Reading a nanobody's interface with ribonuclease VapC

The surface of VapC covered by this nanobody consists mainly of two helical stretches and the loops beside them. One stretch offers histidines and small hydrophobic side chains, while the other mixes acidic and basic groups.

Target sequence: MRALLDVNVLIALLDAAHIHHRAAHHWLAQQSDGWATCPITVNGCLRILSQPGYPGALPIADIAGRLTDATDSRSHAFWPDSLDLLHNNSLDWTKVIGHRQITDVYLLALAVDHDGCFATFDRRIQHKVLHSAREEHLIMIPGR

Starting binder sequence: EVQLVESGGGLVQAGGSLRLSCVASGITSPNAMMAWYRQPPGNERDWVATIWSGGPFYADSVKGRFTVSRDNAKNTLYLQMNSLEPEDTATYYCWDNYNHIWGQGTLVTVSS

Residues are numbered sequentially along each chain, not by an antibody scheme. All structures and binding outcomes here are computed rather than measured.

At the start, the binder's framework lies against VapC's His21 to Ala29 stretch. Of its three variable loops, CDR1 and CDR2 meet the helix carrying Arg66, Asp69 and Ala70, and CDR3 reaches Asp72 to Arg74. Each candidate carries two binder mutations and is compared with the best design so far, initially the starting sequence.

Candidate 1. Do Asn31→Tyr in CDR1 and Trp52→Tyr in CDR2 make binding tighter, looser or the same?

Prediction: Tighter. Position 31 only grazes VapC's Asp69, before and after. Trp52 lay against the target's Leu14, Arg66, Asp69 and Ala70, and the smaller tyrosine keeps just Arg66 and Asp69. The binder's Met33 gains Asp69, while its Phe57 loses His21. A smaller ring may sit more easily on this charged helix, but the contacts do not clearly explain the gain. Both mutations are kept.

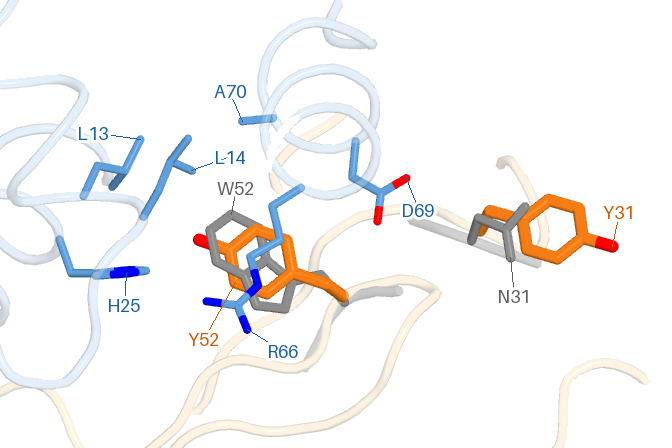
Trp52→Tyr and Asn31→Tyr near VapC's Leu14, Arg66, Asp69 and Ala70, with old side chains gray, new ones orange and target residues blue. The close-ups each come from a single predicted structure, whose polar contacts are dashed; the text follows the consensus of the predictions, so the two can differ.

Candidate 2. How do Phe57→Tyr in CDR2 and Asn99→Arg in CDR3 alter recognition of the target?

Prediction: Recognition worsens. Tyr57 retains the ring's contacts with VapC's Ala16 and Arg66 and adds a hydrogen bond to Arg66. However, Asn99's hydrogen bond to the target's Arg74 gives way to two positive charges close together. Their repulsion plausibly outweighs the new bond. Neither mutation is kept.

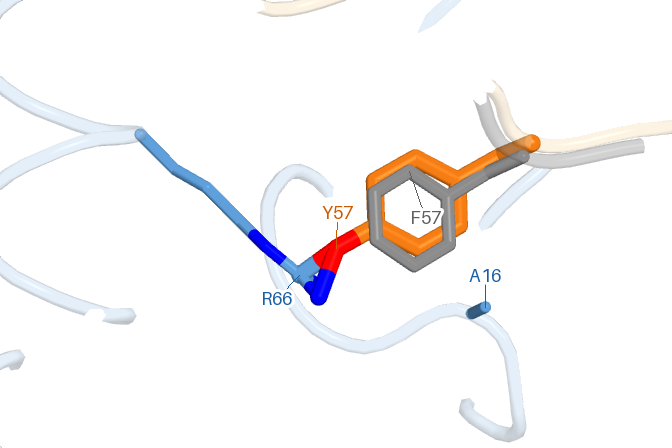
Phe57→Tyr beside VapC's Ala16 and Arg66.

Candidate 3. How would Tyr52→Leu in CDR2 and Tyr98→Arg in CDR3 change engagement with the target?

Prediction: They strengthen it. Tyr98 rested along VapC's Asp72, Ser73 and Arg74. Arginine gives up that packing and a backbone bond to Ser73, but forms a salt bridge, a pairing of opposite charges, with Asp72 and preserves the backbone bond to Arg74. Leu52 touches Arg66 but no longer Asp69. Nearby, the binder's Gly54 backbone bonds to Arg66, and its Phe57 reaches Leu14 and His21. Either the charge pair or a resettled CDR2 could be responsible. Both mutations carry forward.

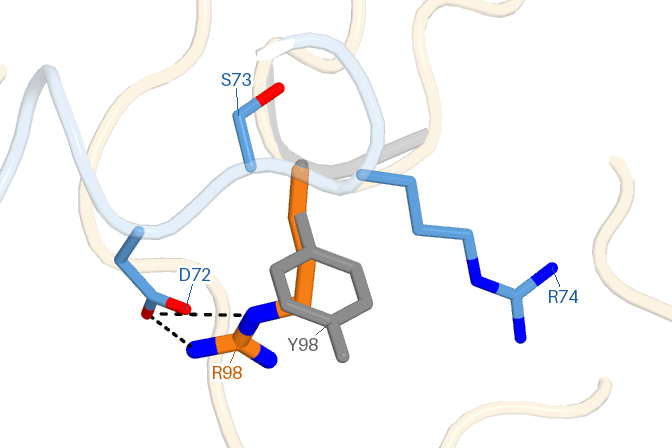
Tyr98→Arg beside VapC's Asp72, Ser73 and Arg74.

Candidate 4. Is Gly55→Arg in CDR2 with Asn99→Gln in CDR3 an upgrade?

Prediction: Yes, an upgrade. Gly55 had no stable contact, whereas arginine reaches VapC's Asp62 for a salt bridge, despite nearing the positive Arg66. Asn99 by now only brushes the target's Arg74, and the longer, still neutral glutamine hydrogen-bonds to it. The binder's Arg98 and His100 add packing on Asp72 and Ser75. These gains seem to outweigh the loss of backbone bonds from its Ser53 and Gly54, and of Phe57's contact with Leu14. Both mutations stay.

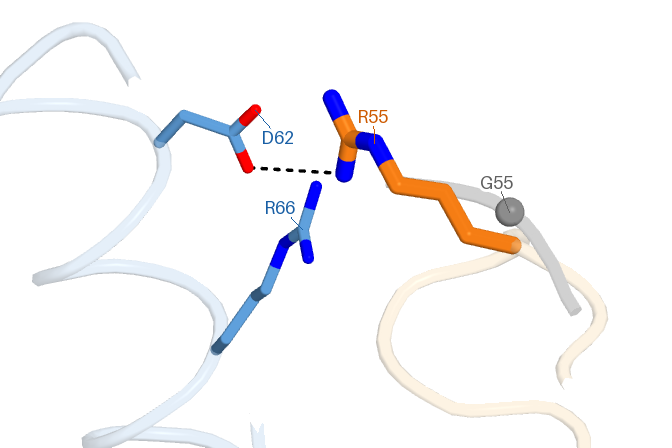
Gly55→Arg with VapC's Asp62 and Arg66.

Candidate 5. In which direction do Leu52→Met and Phe57→Lys, both in CDR2, push binding?

Prediction: Sharply downward. In the best design so far, Leu52 rests on VapC's Arg66 and Asp69, and Phe57 on Ala16 and His21. The candidate has no reliable bound structure, so its contacts are unknown. Replacing a packed ring with a flexible positive side chain is a plausible cause. The pair is discarded.

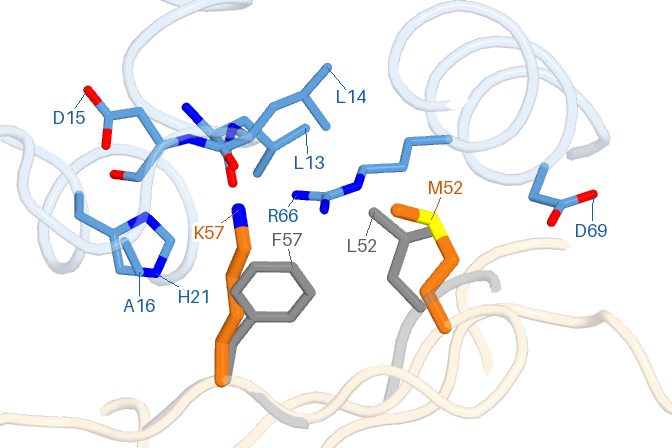
Leu52→Met and Phe57→Lys overlaid on the earlier design's pose, near VapC's Ala16, His21, Arg66 and Asp69.

Candidate 6. Give a verdict on Arg55→Lys in CDR2 with Asn97→Leu in CDR3: tighter, looser or the same?

Prediction: Much looser. The binder cannot be placed with confidence. Lysine retains the charge that paired with VapC's Asp62, but leucine cannot reproduce Asn97's side-chain hydrogen bond to the Ala70 backbone. That makes position 97 the likelier culprit, though the two effects are not separated. Neither is adopted.

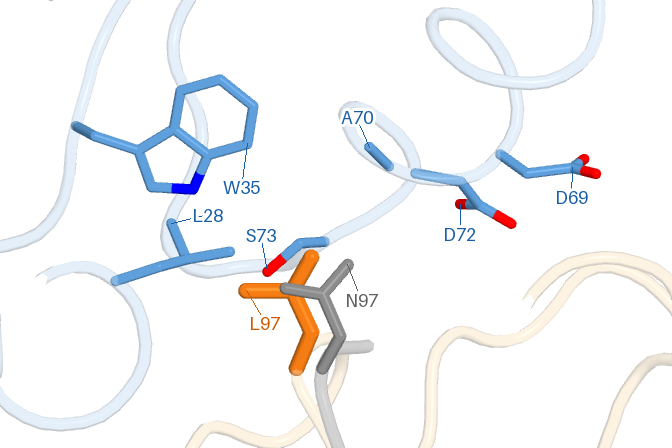
Asn97→Leu overlaid on the earlier design's pose, near VapC's Leu28, Ala70 and Ser73.

Candidate 7. What do Ser53→Arg in CDR2 and Arg98→Lys in CDR3 do to recognition?

Prediction: Recognition worsens. Ser53's hydrogen bond to VapC's Asp69 becomes a salt bridge, with packing on Gly65 and Asp69. Lys98 preserves arginine's contacts with Asp72 and Arg74, and the binder's His100 gains a hydrogen bond to Ser75. These contacts look favorable and leave the decline unexplained. Both mutations are dropped.

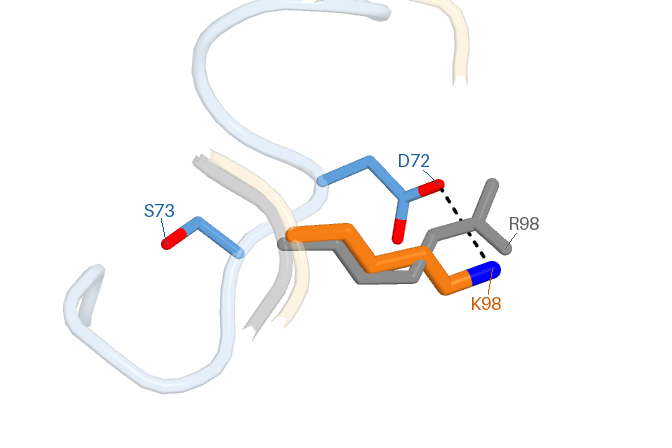
Arg98→Lys beside VapC's Asp72 and Ser73.

Candidate 8. How would Ser53→Ile and Arg55→Asn, both in CDR2, change engagement?

Prediction: They weaken it greatly. No dependable pose emerges. Isoleucine lacks the hydroxyl that bonded to VapC's Asp69, and asparagine lacks the charge that paired with Asp62. Giving up both acidic partners at once may be too costly. The best design so far stands.

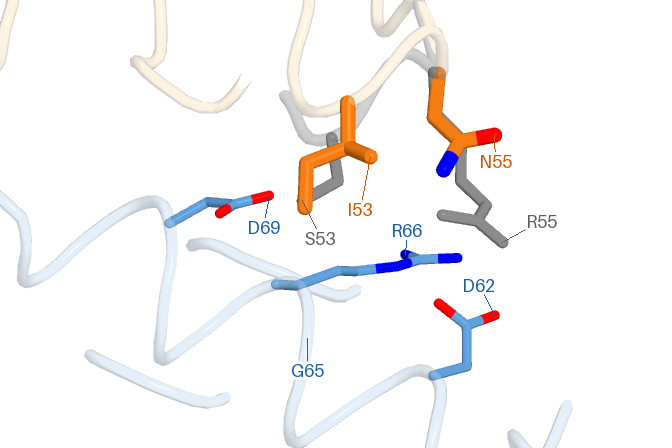
Ser53→Ile and Arg55→Asn overlaid on the earlier design's pose, near VapC's Asp62, Arg66 and Asp69.

Candidate 9. Is Leu52→Tyr in CDR2 with Trp95→Met in CDR3 an upgrade?

Prediction: No, a large downgrade. The modelled complex is too uncertain to read. Tyr52 was accommodated in earlier designs, so suspicion falls on Trp95, whose broad ring covered VapC's hydrophobic Leu28 and Ala29. A slender methionine may cover them poorly. The pair is set aside.

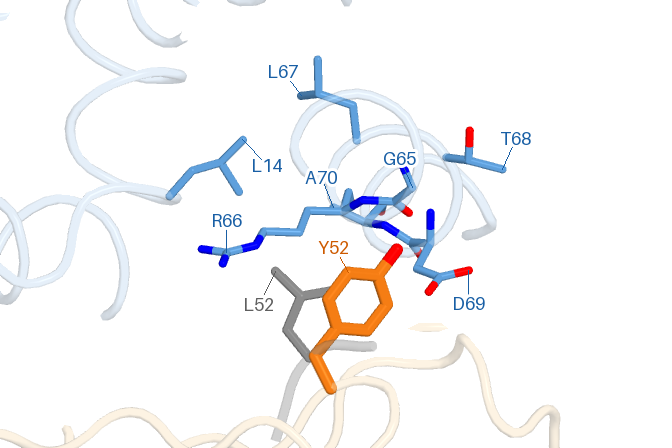
Leu52→Tyr overlaid on the earlier design's pose, near VapC's Leu14, Arg66 and Asp69.

Candidate 10. Which way do Met33→Leu in CDR1 and Ser53→Arg in CDR2 push binding?

Prediction: Far downward. Met33 spanned VapC's Leu28 and Ala70, but the shorter leucine reaches only Ala70. Arg53 again forms a salt bridge with Asp69, also bonding to the Gly65 backbone and packing on Gly65, Arg66 and Asp69. Lost hydrophobic contact may matter, and both candidates with Arg53 decline despite its extra contacts. Neither mutation is kept.

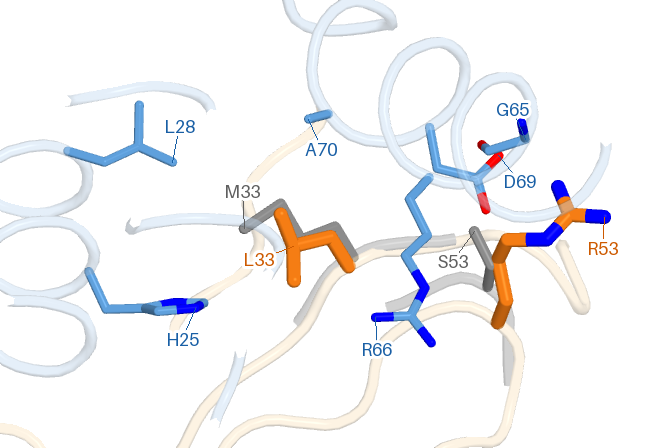
Ser53→Arg and Met33→Leu near VapC's Leu28, Gly65, Arg66, Asp69 and Ala70.

Candidate 11. With Leu52→Arg and Ser53→Tyr in CDR2, is binding tighter, looser or the same?

Prediction: Far looser. There is no trustworthy pose to inspect. Arginine could bring a positive charge against VapC's Arg66, where leucine packed, and tyrosine is much bulkier than the serine that bonded to Asp69. Repulsion and crowding are both possible. The pair is dropped.

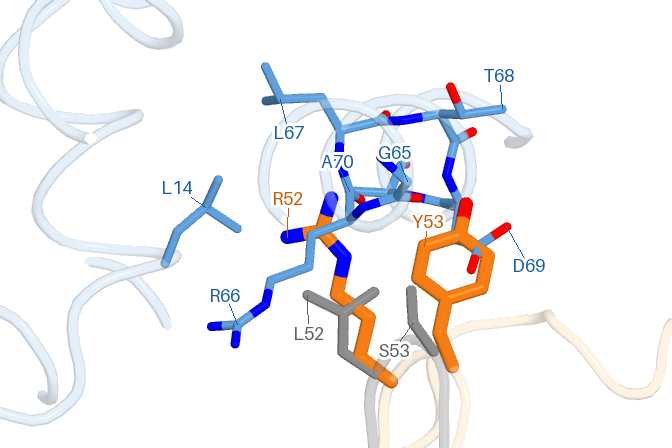
Leu52→Arg and Ser53→Tyr overlaid on the earlier design's pose, near VapC's Gly65, Arg66 and Asp69.

Candidate 12. How do Leu52→Phe and Ser53→Thr in CDR2 alter recognition?

Prediction: Recognition worsens greatly. Phenylalanine stays hydrophobic and threonine keeps a hydroxyl, yet the binder finds no convincing placement. Threonine's extra methyl might disturb the fit against VapC's Asp69. Size at 52 is an incomplete explanation, since larger rings sat there earlier. Neither carries forward.

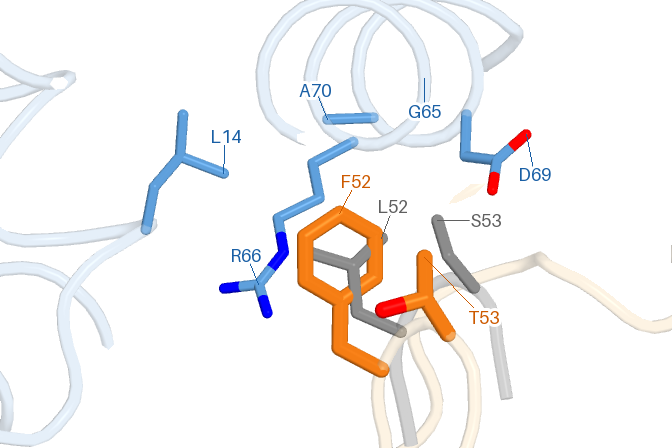
Leu52→Phe and Ser53→Thr near VapC's Leu14, Arg66 and Asp69.

Candidate 13. How would Arg55→Glu and Phe57→Trp in CDR2 change engagement?

Prediction: They leave it about unchanged. Reversing the charge at 55 trades the salt bridge with VapC's Asp62 for one with Arg66, removing the like-charge encounter. Trp57 keeps Ala16 and His21 and spreads onto Leu14, His25 and Arg66. This mixed patch seems to offer a partner for either charge, although one mutation could be offsetting the other. The best design so far is retained.

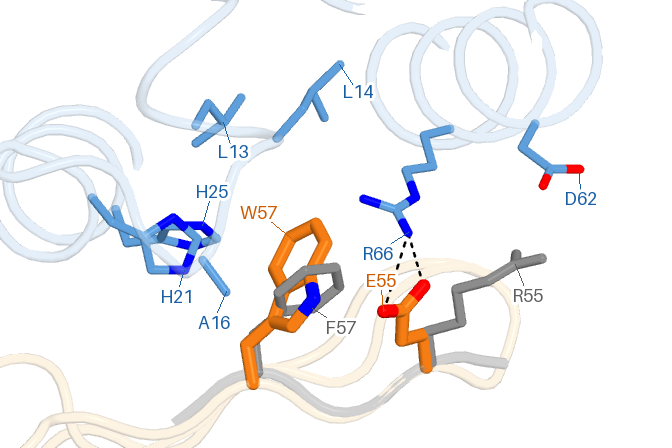
Phe57→Trp and Arg55→Glu near VapC's Ala16, His21, His25, Asp62 and Arg66.

Candidate 14. Is Ala32→Arg in CDR1 with Asn97→Ala in CDR3 an upgrade?

Prediction: No, a downgrade. Arg32 keeps alanine's contact with VapC's Asp69 and adds a salt bridge. Ala97 retains the backbone bond to Ser73 but loses the side-chain bond to Ala70. The binder's Arg98, Gln99 and His100 gain contacts with Ser73, Arg74 and Ser32 respectively, apparently without making up for that loss. Both mutations are discarded.

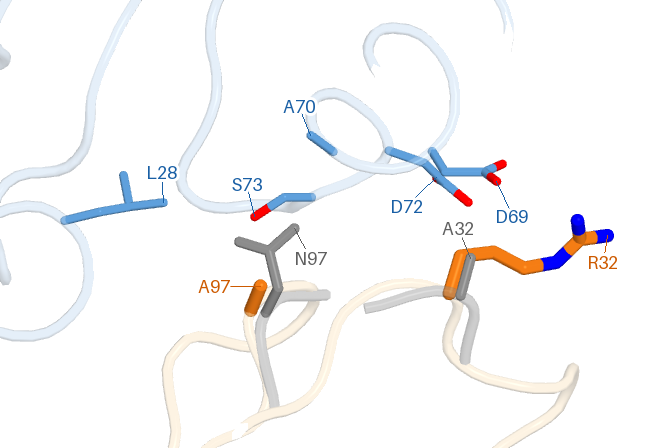
Asn97→Ala and Ala32→Arg near VapC's Asp69, Ala70 and Ser73.

Candidate 15. In which direction do Leu52→Tyr in CDR2 and His100→Asn in CDR3 push binding?

Prediction: Steeply downward. The binding arrangement is left unresolved. His100 bonded to VapC's Ala29 backbone and lay against Ala29 and Ser75, a span the smaller asparagine may not match. Tyr52 might also suit the current CDR2 less well than the earlier one. Neither is kept.

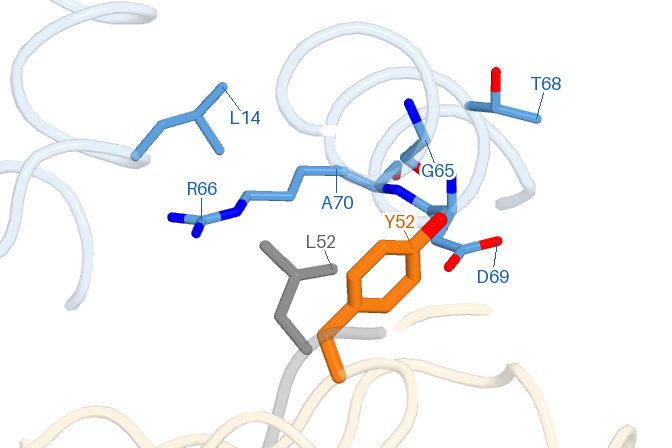
Leu52→Tyr overlaid on the earlier design's pose, near VapC's Arg66, Asp69 and Ala70.

Candidate 16. Give a verdict on Asn97→Leu and Arg98→Tyr in CDR3: tighter, looser or the same?

Prediction: Much looser. No credible complex results. The new side chains cannot supply the hydrogen bond to VapC's Ala70 or the salt bridge with Asp72. Tyr98 worked alongside Asn97 in the starting model, so the recurring Leu97 is the stronger suspect. The pair is set aside.

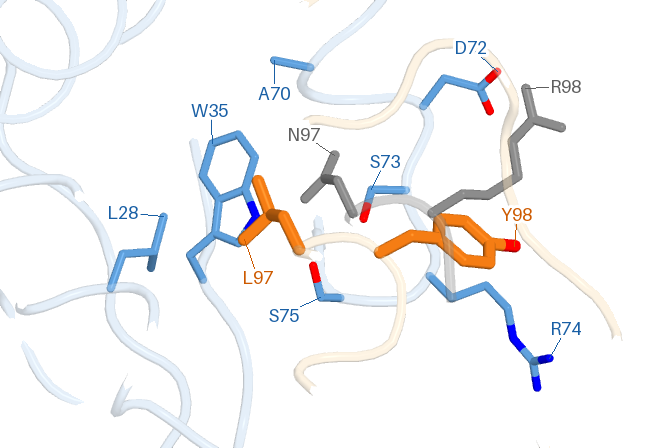
Asn97→Leu and Arg98→Tyr near VapC's Ala70, Asp72, Ser73 and Arg74.

Candidate 17. How do Arg55→Phe in CDR2 and Asn97→Tyr in CDR3 alter recognition?

Prediction: Recognition worsens markedly. Phe55 leans on VapC's Arg66 but forfeits the Asp62 salt bridge. Tyr97 keeps the Ser73 backbone bond but leaves Ala70, instead bonding to His25 and touching Leu28. The binder's Trp95 loses Leu28 and its His100 loses Ala29, although Arg98 and Gln99 gain contacts with Ser73 and Arg74. The bulky tyrosine may be displacing its neighbors. Neither mutation is kept.

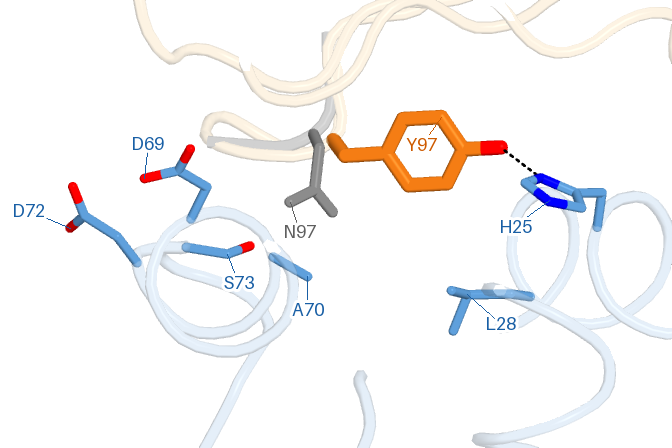
Asn97→Tyr near VapC's His25, Leu28, Ala70 and Ser73.

The best design overall is candidate 4, carrying Asn31→Tyr, Trp52→Leu, Gly55→Arg, Tyr98→Arg and Asn99→Gln. It is predicted to bind far better than the starting design, with a confidently modelled interface.

Final binder sequence: EVQLVESGGGLVQAGGSLRLSCVASGITSPYAMMAWYRQPPGNERDWVATILSGRPFYADSVKGRFTVSRDNAKNTLYLQMNSLEPEDTATYYCWDNRQHIWGQGTLVTVSS

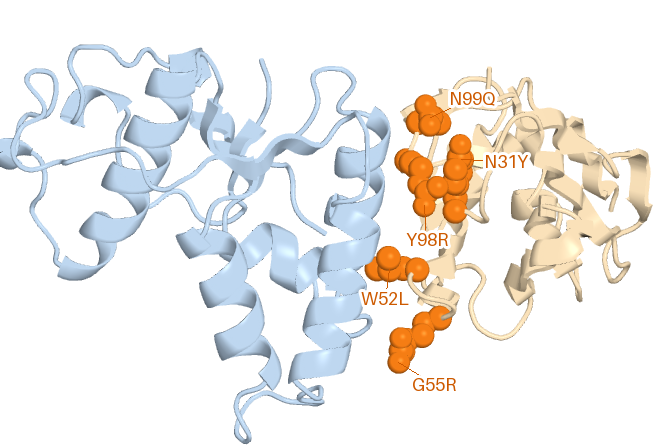
The final complex, with VapC pale blue, the binder pale orange and side chains that differ from the start shown as orange spheres.

What does VapC want from a binder? Since mutations came in pairs, each preference is an inference. The predictions favor hydrophobic cover for the target's Leu28, Ala29 and Ala70, supplied by the binder's Met33 and Trp95, with His100 bonding to the Ala29 backbone. The framework's Tyr37, Arg45, Asp46, Trp47 and Trp102, along with CDR2's Thr50, hold the His21 to Ala29 stretch, but were never varied.

In CDR2, the predictions favor leucine at 52 against VapC's Arg66, a small serine at 53 bonding to Asp69, and an aromatic ring at 57 over Ala16 and His21. Position 55 suits a charge, whether arginine for Asp62 or, alongside Trp57, glutamate for Arg66. In CDR3 they favor asparagine at 97 for the Ala70 backbone, arginine at 98 for Asp72, and neutral glutamine at 99 for Arg74.

They argue against replacing the binder's Ser53 or Asn97, shrinking its Met33, Trp95 or His100, or setting a positive charge at 99 beside VapC's Arg74. Extra salt bridges to Asp69 never came with a predicted gain, so added contacts alone are a poor guide on this surface.